The surface that this binder covered was mostly a face of beta strands, where aromatic and aliphatic side chains lay among charged and polar ones, with loops and a stretch of helix at its edges. It belonged to a TY-Chap central domain-containing protein from the Bacteroidota/Chlorobiota group.

Our target had this sequence: MQQGIKHYYEIIENCIKDMGEDPISCRGELDGQWNLKRGSASVWVDVWEMESNKQIYFQLLSPVVGVPPANREGFFQELLQINHTLYGVAFTVKDNYAYIKMIREAQGLDKTEAAAMLDRIGYYADLYDDKLRDKYFGK

The starting design, an 89-residue minibinder that met it with two helices, had this one: NDPNDPTDPNSPKGMETIAAEIDAYNNKHYKKEAIEFLIEVFIKLLKELIADFIEDLLNGKDKKQVVKDFLRKLKELTAIFIDLLLAVL

Predicted structure:
């Protein structure tokens, strides 16, 4: 069943309510954007219609740790090794920062699935941010 | 079934187009969030550094060495923060 974009906004905002937060206070600058906190981790949520195919996409992105100035090869290898164990998300690197990311088509997404993905990304980001920072930056 | 159809998300050309649009979207829409996150992390780490500094002074450690260690760590933290912020801008 094909749904309009506001259907998915409602799914995300209901997930936010279930987390005990006010969805209005979490909204970003544009429709379909939310900024959440999970422990020490920030989670950025985006729902948008892709211009080329008119499908609606659901993306989660969480900044974790900066790429260290030394031992970059070991750092990238560790991210890839961690990725082999992650459930439904993966580390990515952009602008010298490591993120955990998930993206998919929104079609077929329901509240239970969205909540699970939010829980996973928040858990992994919170777990790894201090671990990787301490290991590669000495804290 | 056209491998060159950019509107088919399961064709080779469509998948290439999706990757480009995701990259463009992320480049456009996360600069503010990234800056705010970096500032928040910097403030958190600075507070921890100050707390460690105060604790070392209260534990009676050599005052000159405690100050030197604090200044060195502050310089390192600030340099890393500036580099990360510049990469986002």
């Amino acid at each position: 069943m094909q749904q309009g974009i506001k259907h998915y906004y409602e799914i995300i905002e209901n997930c936010i309510k279930d987390m005990g937060e006010d969805p209005i206070s979490c909204r970003g600058e544009l429709d379909g954007q939310w900024n959440l906190k999970r422990g020490s981790a920030s989670v950025w949520v985006d729902v948008w219609e892709m211009e080329s195919n008119k499908q609606i996409y659901f993306q989660l992105l969480s900044p974790v740790v900066g790429v260290p100035p030394a031992n970059r090869e070991g750092f990238f290898q560790e991210l890839l090794q961690i990725n082999h164990t992650l459930y439904g998300v993966a580390f990515t690197v952009k602008d010298n920062y490591a993120y955990i990311k998930m993206i998919r088509e929104a079609q077929g997404l329901d509240k239970t699935e969205a909540a699970a993905m939010l829980d996973r990304i928040g858990y992994y980001a919170d777990l790894y941010d201090d671990k990787l920072r301490d290991k590669y930056f000495g804290k | 079934n056209d491998p060159n159809d950019p509107t088919d998300p399961n064709s080779p050309k469509g998948m290439e187009t999706i990757a480009a649009e995701i990259d463009a979207y992320n480049n456009k829409h996360y600069k503010k969030e990234a800056i705010e996150f970096l500032i928040e992390v910097f403030i958190k780490l600075l507070k921890e550094l100050i707390a460690d500094f105060i604790e070392d002074l209260l534990n009676g450690k050599d005052k000159k060495q405690v100050v030197k260690d604090f200044l060195r760590k502050l310089k390192e933290l600030t340099a890393i923060f500036i580099d990360l912020l510049l990469a986002v801008l």

Every structure and binding effect described here was inferred by computation, and none was observed in an experiment.

The first round made the change K32N in the binder's first helix, and with it the binder was predicted to hold the target about as before. The lysine had formed a salt bridge with target E29, which the shorter, neutral asparagine only grazed. That charge pair seemed dispensable, but nothing was gained, so the start remained the best design so far.

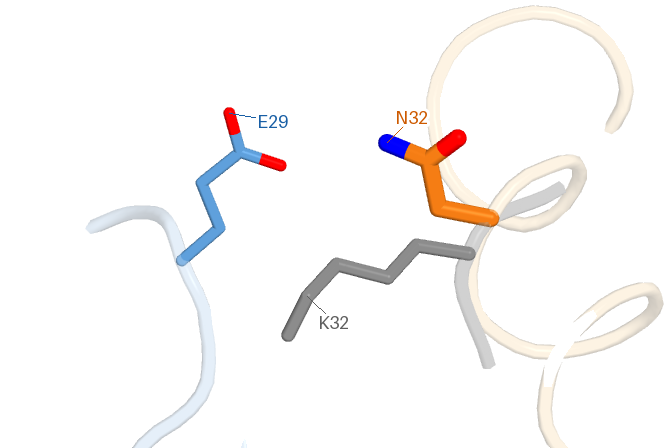
K32N beside target E29, with the old side chain in gray, the new one in orange and the target in blue. In every panel, a dashed line is a polar contact in that particular model; the description keeps to bonds found in a majority of the models.

Upon L45A, further along that helix, the modelled complex formed about as readily. The leucine had rested against target R133, whereas alanine made no lasting contact. This bit of packing apparently counted for little, and the change was set aside.

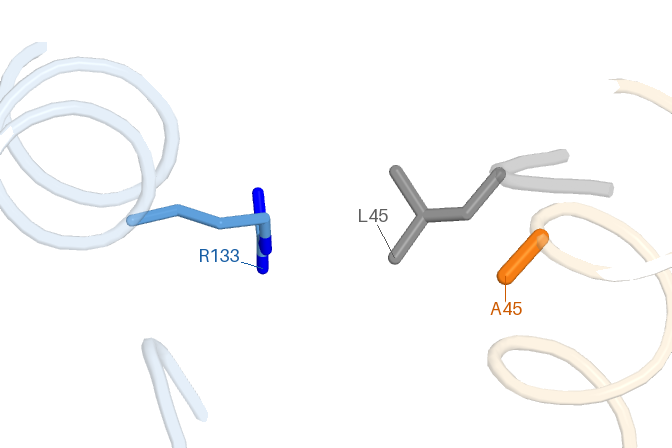
L45A, shown with target R133.

With L84H introduced in the second helix, the predicted affinity rose. Histidine lay against target G66, N96 and Y97, just as leucine had, while elsewhere binder K44 gained a salt bridge to target D130. A polar ring may have suited this partly polar edge better than leucine did, although the contacts did not settle the cause. This became the best design so far, and H84 was carried forward.

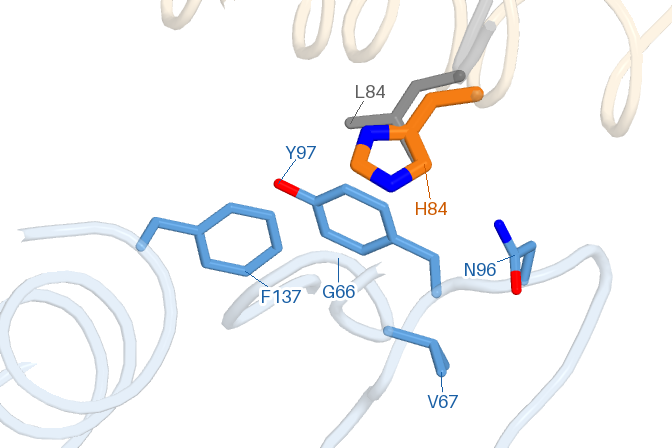
L84H among target G66, V67, N96, Y97 and F137.

Once L77K was added to that design, the binder was expected to bind much as before. The leucine, also in the second helix, had no stable partner on the target, and lysine merely brushed target K139. The position seemed peripheral to the interface, and leucine stayed.

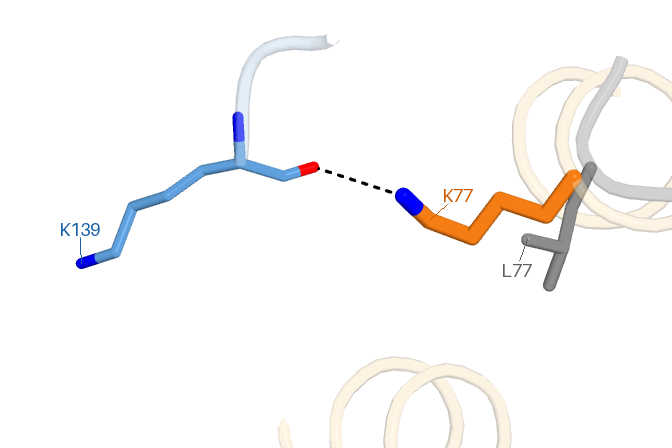
L77K, shown with target K139.

Upon V41Y, in the first helix, the complex was predicted to form less readily. Valine had only skimmed target Y97 and R133, while tyrosine reached target P69 and F137. But binder I80 lost its own contact with F137, binder H84 left target G66, and binder Y30 lost its hydrogen bond to target Q59. The large ring probably made room for itself at its neighbours' expense, and it was dropped.

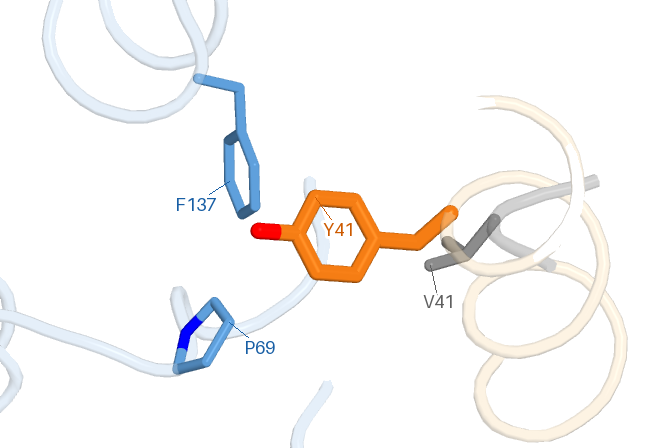
V41Y with target P69 and F137, the old binder superimposed on the new pose.

With E21L introduced early in the first helix, the computed affinity fell sharply. Glutamate had lain against target M50 and S52, hydrogen bonding to S52 and to the backbone of target E51 and S52. Leucine kept only the contact with M50, and a new salt bridge from binder D23 to target K94 did not make up the difference. A carboxylate can accept hydrogen bonds from a loop and a hydrocarbon cannot, which likely explained the loss. E21 stayed.

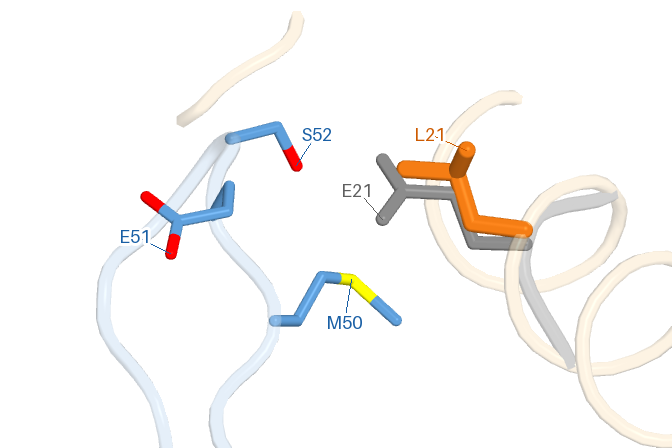
E21L beside target M50, E51 and S52.

The next round tried P9Y, in a binder loop, and the variant was predicted to bind about as tightly as the best design so far. Proline had hovered at the margin of target N53 and Q55, and tyrosine settled against Q55. The added contact brought no evident benefit and was not kept.

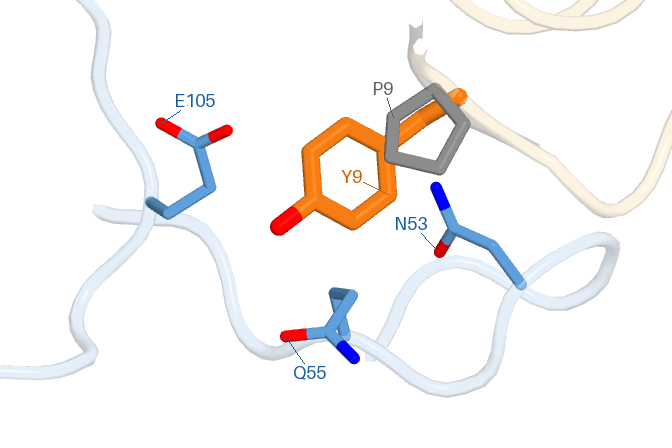
P9Y with target N53, Q55 and E105.

Upon I80W, in the second helix, the modelled complex formed less readily. Isoleucine had sat against target F137, but tryptophan made only glancing contact with it and with target Y97, and binder L45 came away from target R133. As at position 41, a bulky aromatic seemed to fit poorly near the target's helix, so isoleucine remained.

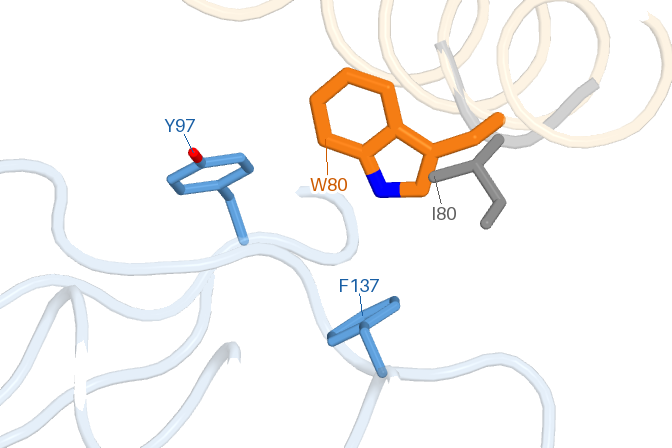
I80W beside target Y97 and F137.

With V88I introduced near the binder's C terminus, the predicted affinity held steady. Valine and isoleucine alike scarcely reached target D95, so the extra carbon presumably had little to pack against. Valine was retained.

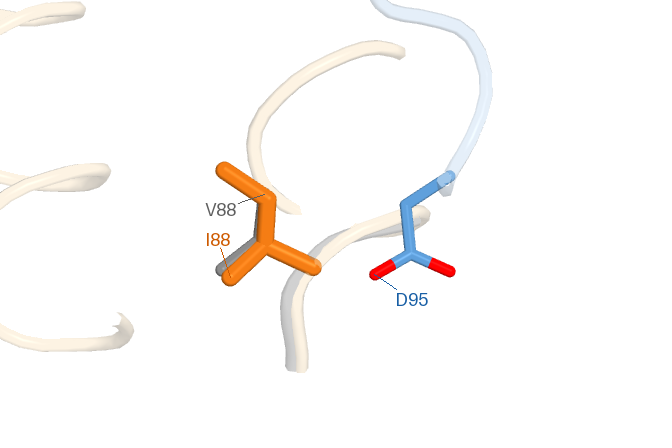
V88I, shown with target D95.

Once Y30F was made in the first helix, the binder was computed to bind about as before. Phenylalanine preserved the ring's contacts with target W44, D46 and L61, but gave up the hydrogen bonds to target D46 and Q59. Those bonds may have done little more than repay the cost of taking the hydroxyl out of water. The change was not carried forward.

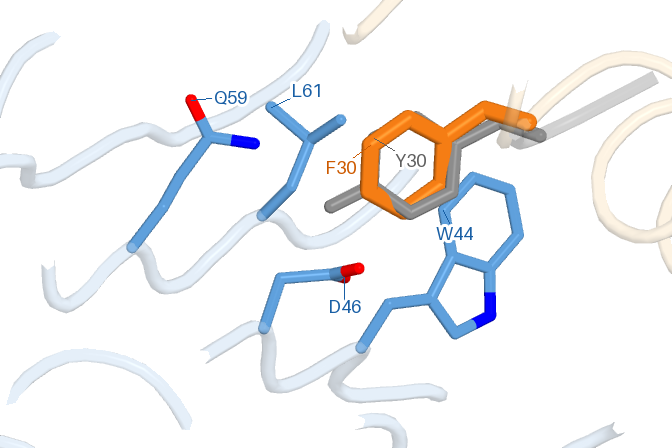
Y30F among target W44, D46, Q59 and L61.

Upon Y30R, at the same position, the complex was predicted to form more readily. Arginine gave up tyrosine's contacts with target L61 and Q59, but lay along target Q33 and W44 and formed a salt bridge with D46. It also hydrogen bonded to target N35 and to the backbone of W34 and V45. Nearby, binder H29 engaged target L30 and Q33, and binder D23 paired with target K94.

Since removing the hydroxyl had made little difference, the gain plausibly came from what arginine added: long reach, a charge opposite to the aspartate's, and a head rich in hydrogen bond donors. R30 joined H84 in the best design so far.

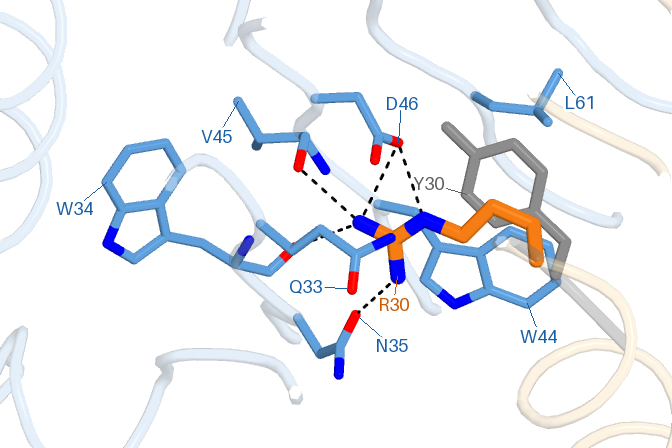
Y30R among target Q33, W34, N35, W44, V45, D46 and L61.

With H29R introduced next door, the modelled affinity fell. Arginine touched target L30 and kept the hydrogen bond from its own backbone to target Q33, as histidine had. The salt bridge between binder D23 and target K94 disappeared, which may have contributed, but the local contacts offered no explanation. Histidine stayed.

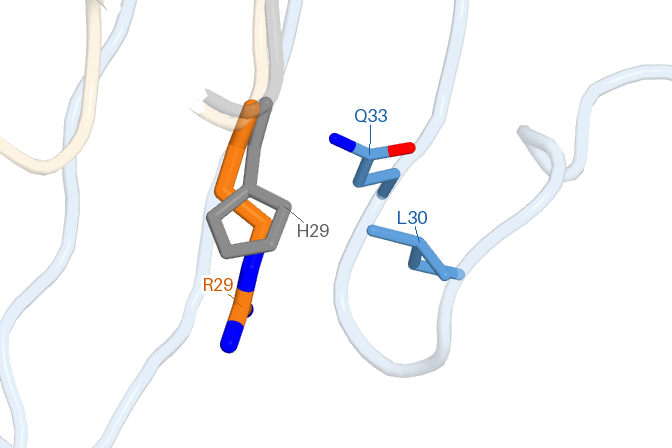
H29R beside target L30 and Q33.

The following round made N26Q, also in the first helix, and the binder was expected to hold the target about as before. Asparagine's hydrogen bond to target Q59 gave way to glutamine's packing against target L61 and K94. It looked like an even trade, and asparagine was kept.

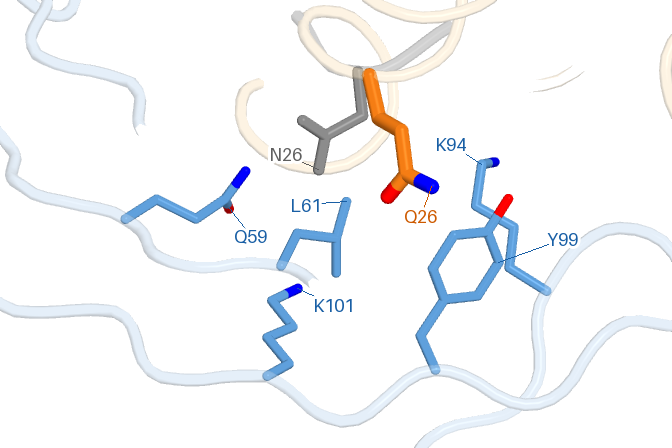
N26Q with target Q59, L61, K94, Y99 and K101.

Upon A34F, midway along that helix, the computed complex formed about as readily. Alanine had hardly reached target W44 and Y99, whereas phenylalanine pressed against both, and against target P63 and Y97. Meanwhile binder K32, F37 and H84 lost their packing with target E29, S42 and G66, respectively. Gains and losses may have cancelled, and alanine remained.

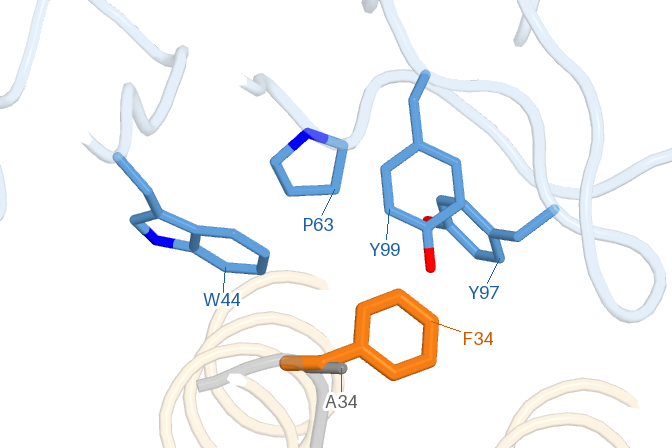
A34F among target W44, P63, Y97 and Y99.

With E33T introduced one residue earlier, the predicted affinity was essentially unchanged. Threonine leaned on target W44 as glutamate had, and binder F37 now reached that tryptophan too. The contact apparently needed no negative charge, but the change offered no advantage and was left out.

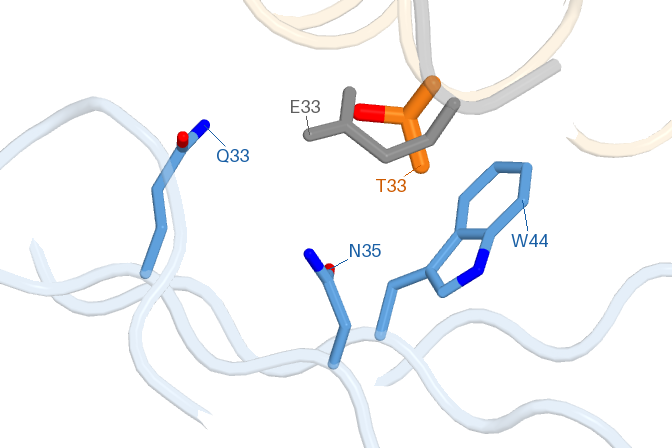
E33T with target Q33, N35 and W44.

Once I18A was made near the start of the first helix, the binder was again predicted to bind about as before. Alanine still met target M50, binder I22 joined it there, and binder P9 came against target N53. Those neighbours may have compensated for the smaller side chain. Isoleucine was retained.

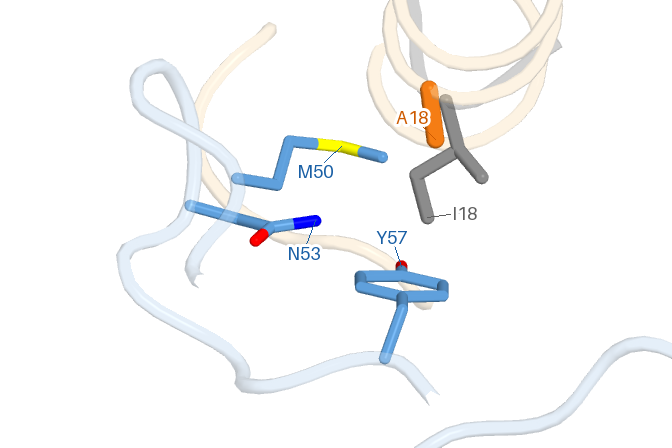
I18A beside target M50, N53 and Y57.

The best design overall therefore carried L84H and Y30R, and it was predicted to bind far better than the start, with a confidently modelled interface.

Its sequence was: NDPNDPTDPNSPKGMETIAAEIDAYNNKHRKKEAIEFLIEVFIKLLKELIADFIEDLLNGKDKKQVVKDFLRKLKELTAIFIDHLLAVL

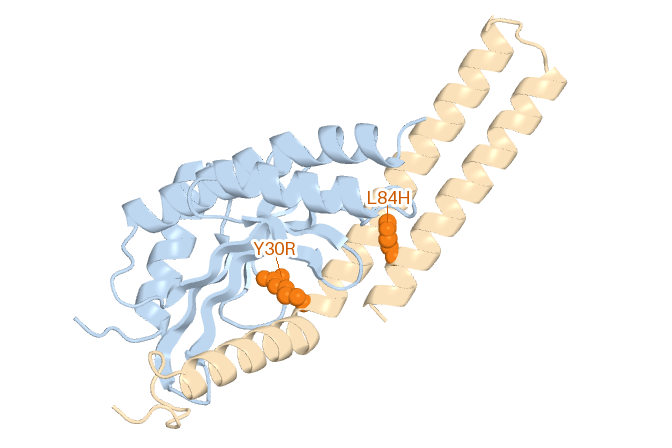
The whole final complex, with the target in pale blue, the binder in pale orange and the side chains from Y30R and L84H as orange spheres.

So what did this target want from a binder? The predictions favored well-matched polar side chains at binder positions 21, 30 and 84. Glutamate at 21 held the target's E51 and S52 loop, and arginine at 30 paired with target D46 while bonding to the nearby strand backbone. Histidine at 84 sat by target G66, N96 and Y97, and in the final model it also touched F137 and hydrogen bonded to the backbone of V67. The salt bridge from binder K44 that had arrived with it did not persist.

Around those positions, the predictions favored histidine over arginine at binder position 29, and compact branched side chains at 41 and 80. Binder I22, Y25, F37 and L38 supplied packing across the strands, though they were never varied. The changes to avoid were a hydrophobic replacement for binder E21 and large aromatics at 41 or 80, near target F137. Simply adding packing, as at binder positions 9 and 34, brought no predicted gain.